# Side-chain replacements in a minibinder against a Knr4/Smi1-like protein

The target was a Knr4/Smi1-like domain-containing protein from Bacteroidota, possibly a single domain of it. Its site consisted mostly of loops, with some helix and strand, and mixed aromatic and acidic side chains.

Target sequence: MSTNYNLEKEFLQKVESKNDNQNKRQILNNDQIEKLLSEYPKLPQDYIVYQQEIGSGSFMQGQFNITSSLFDLEDLGLEDHFELKSNVWFFGDNFCGDFSGFDFDHNDGTVVEFWHESGELYYTNKSFQSYIREQMCMDENGNEIR

Starting minibinder, 78 residues: PKRETLEKWKRLLAKLKGGPYFFSFALVVVYMIVGSDHERYREVKETIMRILRGEPPQEATRKVDAIAQRVIEEAERA

Predicted complex (target, then binder):
């Protein structure tokens, strides 16, 4: 099985402005990938391939941001105000106070969202790649969704 | 929110400034302080989003930091 982000790479190259200072990304090297998998062995393959082919950072003029590793509520200083009843680690956010991640107690590789206004988790049941295509507003053929 | 929580958030704003998820964190802090006043929160959120979409990252970071710090300072005086 071969996961790749060729459509996403072509899409982003087509739709991103060359003057957008918020769309800086950095591909993770092999040592970074090895460390990431050592710390989070349950990370899904499509997330790892994303970091190898597109890289951490934001896309679409600050539409969505992906970090080079994972973080949790404690890293956000919110552990005393919200209690997640599962082992959730975030890979990114929408710039609007909502965070996206994986629930490693669920262990199915699908994306979960944390919505700060409710303090609740929403289980999307979408793979990381499918989820990221939605954040890019890209359809299955690599075309912009209007 | 308690004074020690407000001090913690001020330190985190300074620590996270210019980093990933800074804008989401700033908005969460604003929500935790003024979220019960829905109209005020919506106005602040709209202002932050306008700054984020319309200004260069350094300028947006400075302005959003100033907004969040002001919200915290007002809560400290209340």
């Amino acid at each position: 099985m071969s996961t790749n982000y060729n459509l996403e790479k072509e899409f982003l190259q087509k739709v991103e402005s060359k003057n957008d200072n918020q769309n800086k990304r950095q591909i993770l090297n092999n040592d970074q990938i090895e460390k990431l998998l050592s710390e989070y062995p349950k990370l899904p393959q499509d997330y790892i391939v994303y970091q190898q082919e597109i890289g951490s950072g934001s896309f679409m003029q600050g539409q969505f941001n992906i970090t080079s590793s994972l973080f949790d509520l404690e890293d956000l200083g919110l552990e005393d105000h919200f209690e997640l009843k599962s082992n959730v680690w975030f890979f990114g956010d929408n710039f609007c106070g909502d965070f996206s991640g994986f629930d490693f107690d669920h262990n199915d590789g699908t994306v979960v969202e944390f919505w700060h206004e409710s303090g609740e988790l929403y289980y999307t049941n979408k793979s990381f790649q499918s989820y990221i295509r939605e954040q890019m507003c890209m359809d299955e053929n690599g075309n912009e969704i209007r | 929110p308690k004074r020690e929580t407000l001090e913690k958030w001020k330190r985190l704003l300074a620590k996270l400034k210019g980093g990933p998820y800074f804008f989401s964190f700033a908005l969460v802090v604003v929500y935790m302080i003024v979220g019960s006043d829905h109209e005020r929160y919506r106005e602040v959120k709209e202002t932050i989003m306008r700054i984020l979409r319309g200004e260069p990252p350094q300028e947006a970071t400075r302005k959003v930091d100033a907004i969040a710090q002001r919200v915290i300072e007002e809560a400290e005086r209340a």

The binder's second helix lay across the target's Asp93 to Phe99 segment, reaching Phe71 at one end and His116 and Glu117 at the other. All structures and binding effects described here were computed by a prediction model, and none was measured in a laboratory.

## Candidate 1

Replacing binder lysine 8 with leucine, together with leucine 27 to proline, tyrosine 31 to arginine and leucine 52 to phenylalanine, gave a far poorer predicted binder than the start. No reliable binding arrangement emerged. Proline may have distorted the second helix where Leu27 had met target Cys96, though the other replacements could also have contributed.

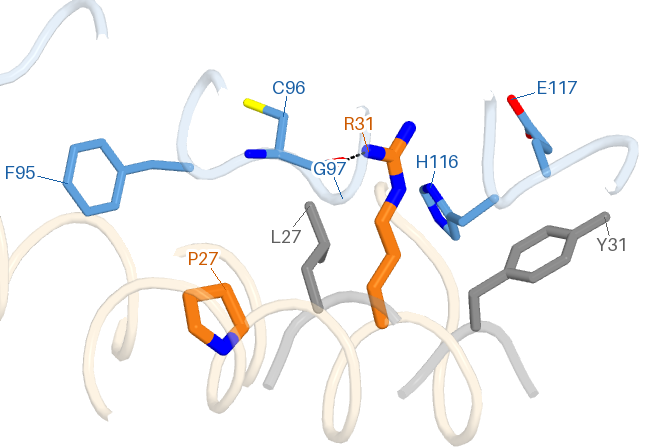
Tyrosine 31 to arginine and leucine 27 to proline, with old side chains gray, new ones orange and target residues, including Cys96, His116 and Glu117, blue. Only one of the repeated predictions is pictured each time, with dashes for its possible hydrogen bonds; the text goes by what most predictions agree on, which may be fewer bonds.

## Candidate 2

With tryptophan 9 to lysine, tyrosine 21 to phenylalanine, arginine 42 to lysine and glutamate 55 to aspartate, the modelled interaction got stronger, and this became the running best.

Phe21 kept tyrosine's contacts with target Phe71 and Leu76 and added Thr67, Asp93 and Phe99. Losing the hydroxyl plausibly let the ring settle into this largely nonpolar patch. Lys9 traded packing against target His81 for a salt bridge to Asp80 and a hydrogen bond to the Gly77 backbone, so the credit may be shared. Binder positions 42 and 55 made little or no contact.

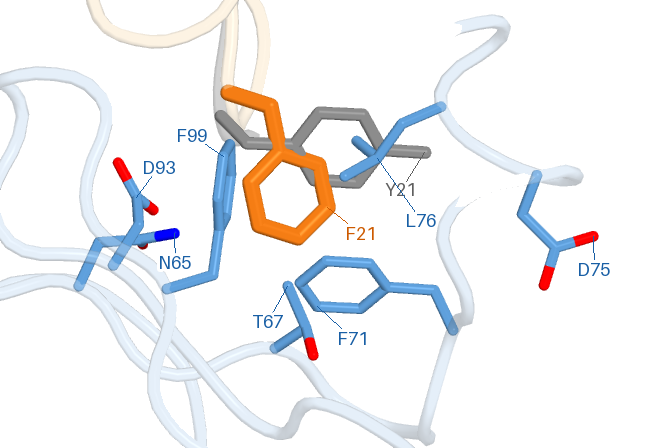
Tyrosine 21 to phenylalanine, among target Thr67, Phe71, Leu76, Asp93 and Phe99.

## Candidate 3

Isoleucine 51 to valine and proline 57 to isoleucine were predicted to be tolerated, without gain, and were not kept. Val51 retained a backbone hydrogen bond to target Gln61, while packing against target Gln61 and Gln22 disappeared, suggesting that this packing mattered little.

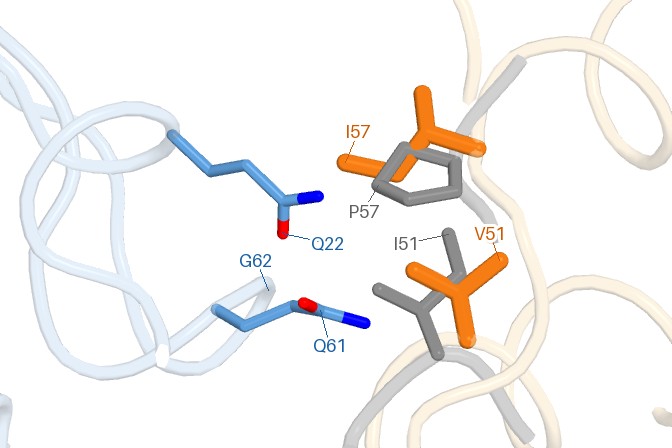
Isoleucine 51 to valine and proline 57 to isoleucine, near target Gln22 and Gln61.

## Candidate 4

The combination of phenylalanine 23 to tyrosine, tyrosine 31 to tryptophan, isoleucine 51 to valine and proline 57 to glutamate was predicted to be very damaging. Tyr23 still rested on target Phe95. Trp31 reached target Phe82 but lost tyrosine's hydrogen bond to the Glu117 backbone, and binder Tyr41 also lost its bond to Glu117. A new bond from binder Ser36 apparently did not compensate.

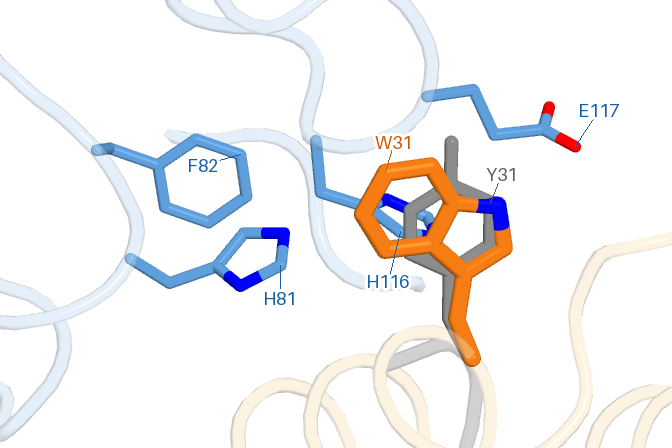
Tyrosine 31 to tryptophan, beside target Phe82, His116 and Glu117.

## Candidate 5

Serine 24 to lysine with aspartate 55 to threonine made the modelled interaction much weaker. The binder could no longer be placed confidently. Its Ser24 had hydrogen-bonded to target Asp93 and the backbone of Phe95, Cys96 and Gly97, a niche probably too tight for lysine. Asp55 had only grazed target Gln61, making it the less likely cause.

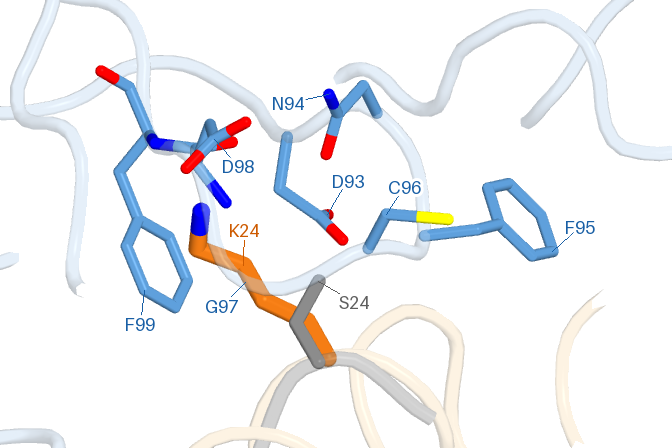
Serine 24 to lysine, laid onto the earlier pose against target Asp93 to Phe99.

## Candidate 6

A far poorer predicted binder came from phenylalanine 21 to tyrosine, phenylalanine 23 to valine, leucine 27 to tyrosine and serine 36 to lysine. With its hydroxyl back, position 21 lost target Thr67, Asp93 and Phe99. Val23 still met target Phe95 and Tyr27 added His116, but binder Ser24 lost its backbone-to-backbone bond with Phe95, perhaps reflecting a less snugly seated helix.

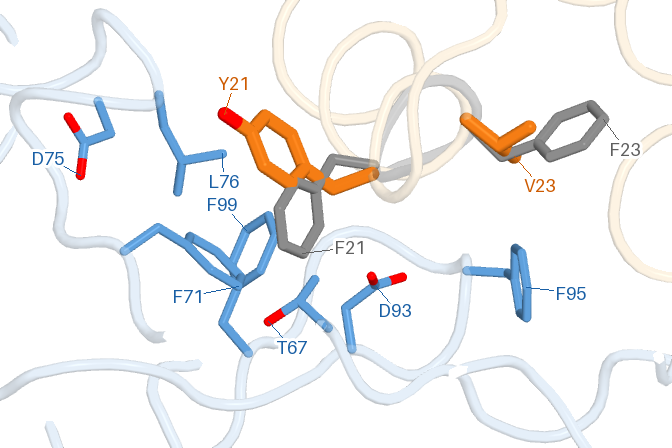
Phenylalanine 21 to tyrosine and phenylalanine 23 to valine, with target Phe71, Leu76 and Phe95.

## Candidate 7

The modelled interaction got weaker with phenylalanine 21 to tyrosine and leucine 27 to isoleucine. Ile27 preserved contact with target Cys96, whereas Tyr21 again reached only Phe71 and Leu76. That pointed toward the hydroxyl, which is costly to bury without a partner, although isoleucine's lower helix propensity may have contributed.

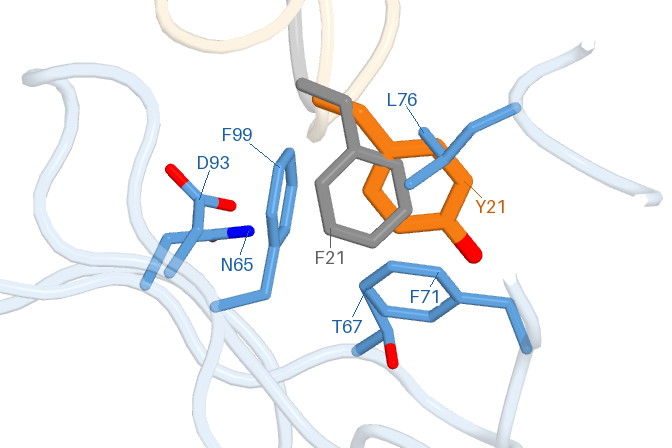
Phenylalanine 21 to tyrosine, facing target Thr67, Phe71, Leu76 and Phe99.

## Candidate 8

Phenylalanine 23 to valine, tyrosine 31 to arginine, lysine 45 to asparagine and isoleucine 48 to aspartate were together predicted to be severely damaging. No dependable complex was obtained. Ile48 had lain against target Phe95 and Cys96, likely poor company for a carboxylate, and arginine may not have reproduced Tyr31's fit against target His116 and Glu117.

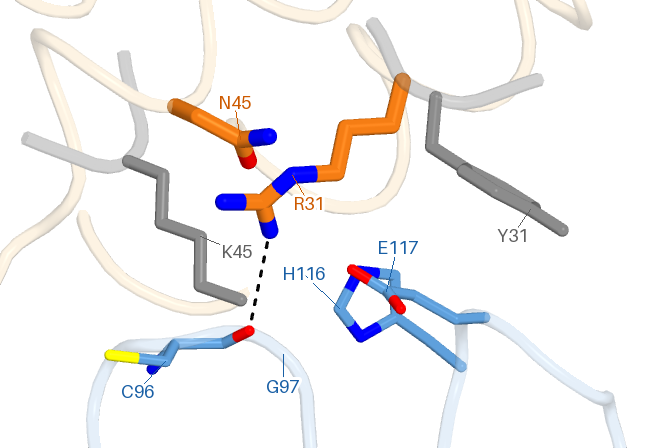
Tyrosine 31 to arginine and lysine 45 to asparagine, near target His116 and Glu117.

## Candidate 9

This candidate carried phenylalanine 25 to arginine, valine 28 to leucine, isoleucine 48 to tyrosine and isoleucine 51 to phenylalanine, and was a much poorer predicted binder. Its placement was uncertain. Val28 had sat among target Leu78, Phe82, Gly97 and His116, so crowding was one possible cause, and a new charge beside Leu78 another.

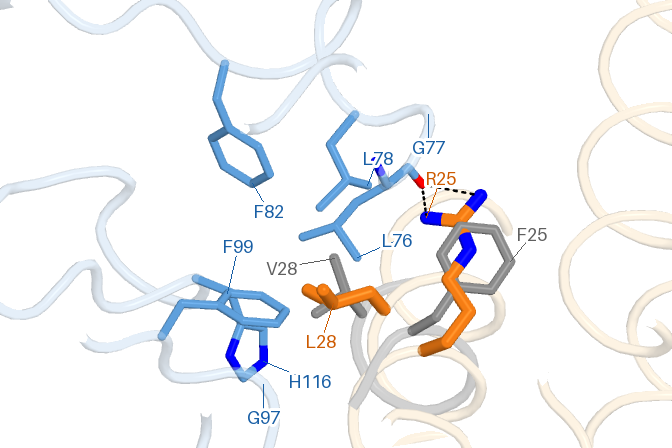
Valine 28 to leucine and phenylalanine 25 to arginine, with target Leu76, Leu78 and Phe82.

## Candidate 10

After serine 24 to arginine, tyrosine 31 to tryptophan, isoleucine 51 to alanine and leucine 52 to glutamate, the modelled interaction was far weaker. There was no trustworthy pose to inspect, but the hydrogen-bonding side chains of binder Ser24 and Tyr31 were both gone, and arginine probably overfilled the serine's niche.

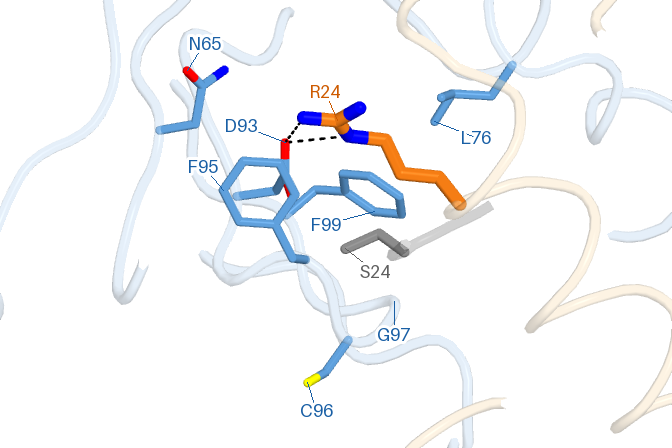
Serine 24 to arginine, beside target Asp93, Phe95, Cys96 and Gly97.

## Candidate 11

Lysine 9 to tryptophan, phenylalanine 21 to leucine, leucine 27 to methionine and lysine 42 to arginine were predicted to be advantageous, and all entered the running best.

Positions 9 and 42 thereby returned to their starting residues, and Trp9 again met target His81. Leu21 contacted target Thr67 and Phe71, while flexible Met27 stayed on Cys96. Binder Lys45 regained a salt bridge to target Glu117. Leucine touched less of the target than phenylalanine had, so nonpolar fit may have mattered more than reach, but no replacement was tested alone.

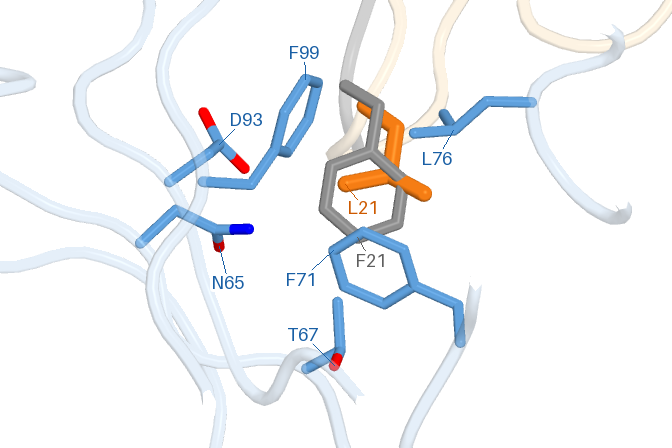
Phenylalanine 21 to leucine, among target Thr67, Phe71, Leu76 and Phe99.

## Candidate 12

Predicted binding fell sharply with lysine 8 to arginine, leucine 21 to tyrosine, methionine 27 to alanine and tyrosine 41 to phenylalanine. No convincing arrangement remained. Phe41 lacked the hydroxyl that had bonded to target His116 and Glu117, Ala27 offered little to cover target Cys96, and tyrosine was back at 21. Any of these could have hurt.

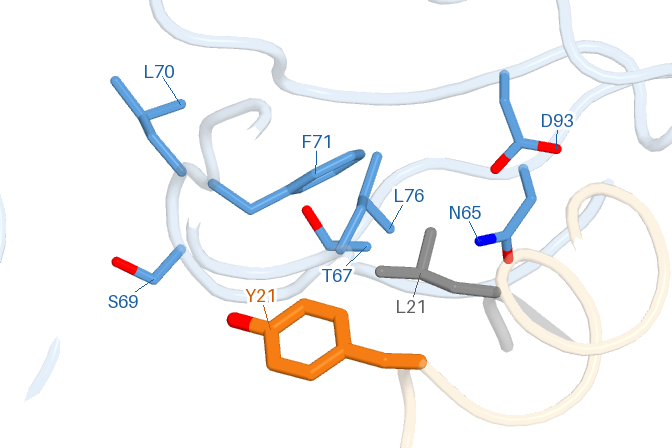
Leucine 21 to tyrosine, near target Thr67, Phe71 and Leu76.

## Candidate 13

Phenylalanine 25 to proline plus leucine 52 to valine yielded a far poorer predicted binder. Both original residues had only brushed the target, yet the binder shifted, breaking its Lys8 salt bridge to target Glu79 and its Tyr41 bond to target Glu117. Proline, which lacks a backbone amide hydrogen, probably disturbed the second helix.

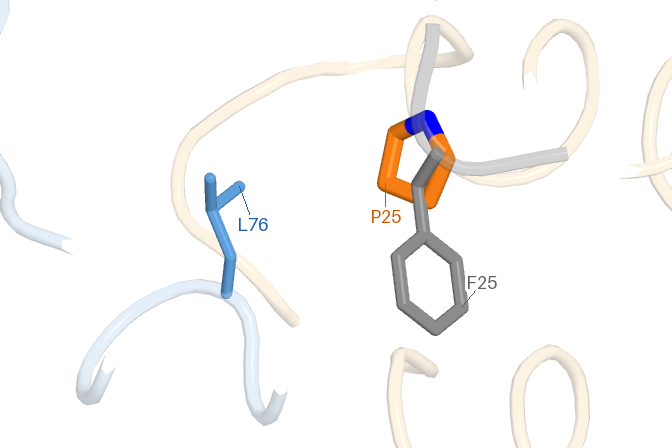
Phenylalanine 25 to proline, next to target Leu76.

## Candidate 14

The modelled interaction was essentially unchanged by threonine 5 to aspartate, methionine 27 to leucine, proline 57 to isoleucine and threonine 61 to valine, so candidate 11 remained the running best. Asp5 gained a hydrogen bond to target His81 without evident benefit. Leu27 and Ile57 maintained contact with target Cys96 and Gln22 respectively, and binder Val61 made no lasting contact.

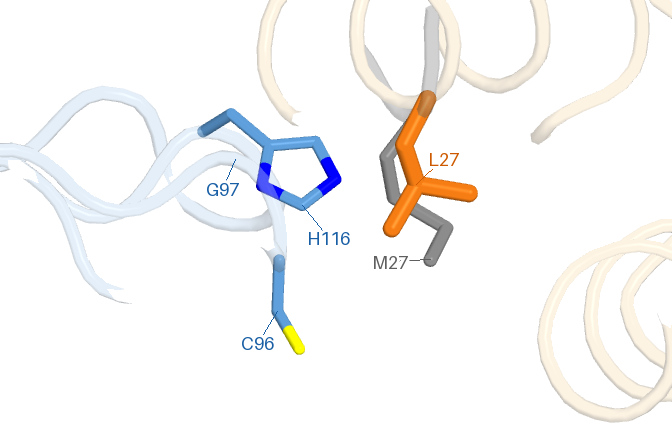
Methionine 27 to leucine, with target Cys96, Gly97 and His116.

## Candidate 15

Threonine 5 to valine, proline 20 to leucine, serine 24 to glutamine and proline 57 to asparagine were predicted to be highly damaging. The binder found no well-defined position. Glutamine can form hydrogen bonds, but was presumably too long to take serine's place against the target loop.

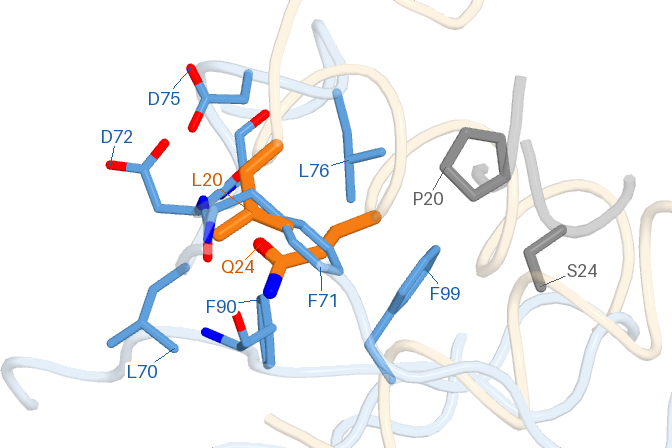
Serine 24 to glutamine and proline 20 to leucine, laid onto the earlier pose, with target Phe71, Leu76 and Phe99.

## Candidate 16

With leucine 21 to alanine and methionine 27 to leucine, the modelled interaction got much weaker. Ala21 lost the packing against target Thr67 and Phe71, while Leu27 kept Cys96. Since Leu27 had been tolerated in candidate 14, the likelier cause was too little nonpolar bulk at position 21.

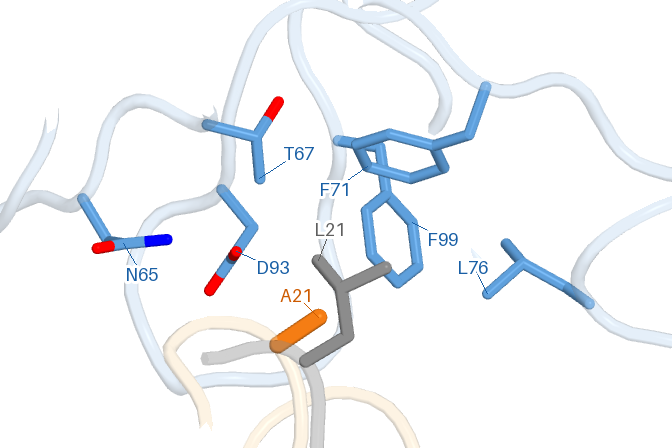
Leucine 21 to alanine, facing target Asn65, Thr67, Phe71 and Asp93.

## Candidate 17

Combining leucine 21 to phenylalanine, phenylalanine 23 to glutamine, serine 24 to aspartate and tyrosine 41 to arginine produced a much poorer predicted binder. Its pose was unresolved. Phe21 had been accommodated earlier, whereas Asp24 would have faced likely repulsion from target Asp93. Losing the aromatic contacts with target Phe95 and Glu117 may have added to the cost.

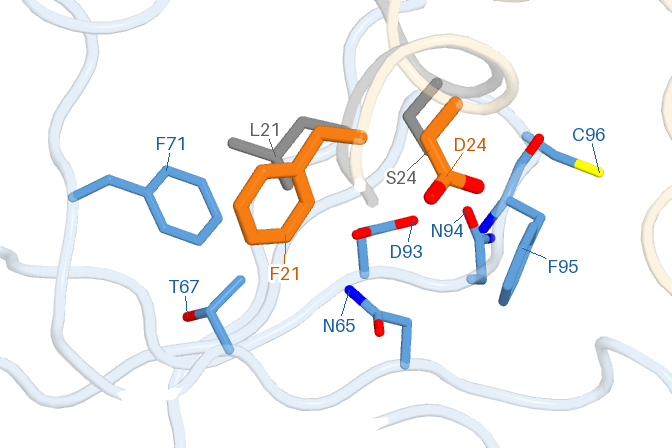
Serine 24 to aspartate and leucine 21 to phenylalanine, laid onto the earlier pose near target Phe71, Asp93 and Phe95.

## Candidate 18

Lysine 8 to arginine, arginine 11 to lysine, leucine 21 to tyrosine and methionine 27 to leucine greatly weakened the modelled interaction. The contacts did not explain this: Arg8 kept the salt bridge to target Glu79, and Tyr21 lay against target Thr67, Phe71 and Leu76. Still, every candidate that restored Tyr21 had lost ground.

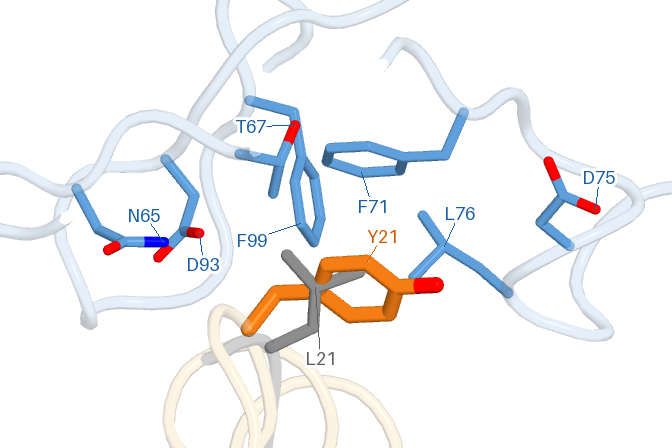
Leucine 21 to tyrosine, among target Thr67, Phe71, Leu76 and Asp93.

## Candidate 19

Glycine 19 to glutamate and methionine 32 to alanine gave a better predicted binder, and both were kept. Glu19 made no stable target contact, and Ala32 retained target His81 but gave up Phe82. Binder Lys8 lost its Glu79 salt bridge and bonded to the target's Glu74 backbone, while binder Trp9 gained target Leu78 and a bond to the Gly77 backbone. A smaller residue at 32 may have let the first helix resettle, although Glu19 could also have contributed.

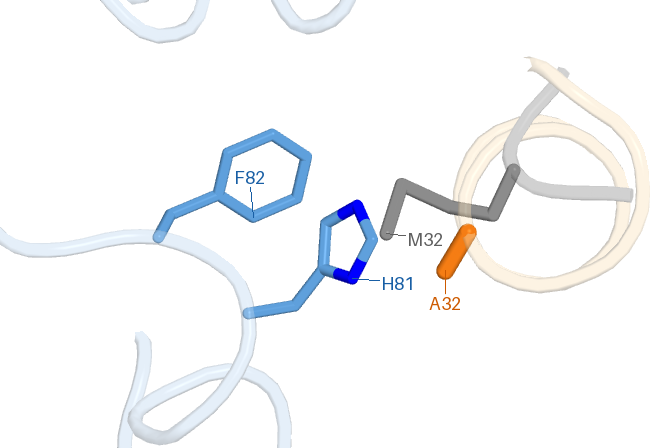
Methionine 32 to alanine, beside target His81 and Phe82.

## The overall best

Candidate 19 ranked highest, a far better predicted binder than the start, with a confidently modelled interface. It differed from the start by Glu19, Leu21, Met27, Ala32 and Asp55.

Final sequence: PKRETLEKWKRLLAKLKGEPLFFSFAMVVVYAIVGSDHERYREVKETIMRILRGDPPQEATRKVDAIAQRVIEEAERA

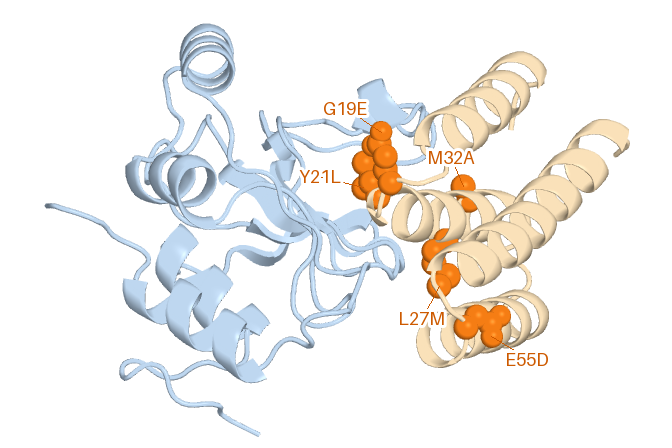
The final complex, with the target pale blue, the binder pale orange and side chains that differ from the start as orange spheres.

## What this target wants from a binder

The predictions favored an intact second helix carrying a small serine at 24, hydrogen-bonded to target Asp93 and the Phe95 to Gly97 backbone. Binder position 21 did best with leucine or phenylalanine against target Phe71. The best designs also placed Phe23 on target Phe95, methionine or leucine at 27 on target Cys96, and compact Val28 near target Leu78.

Farther along, they retained binder Tyr31 and Tyr41, whose rings and hydroxyls suited target His116 and Glu117. Alanine sufficed at binder position 32, and positions 51 and 57 accepted some variation.

The predictions disfavored long or charged residues at 24, tyrosine or alanine at 21, proline at 25 or 27, and replacing Tyr31 or Tyr41. Because every candidate combined replacements, these preferences remain inferences, firmest where the pattern recurred, at positions 21 and 24.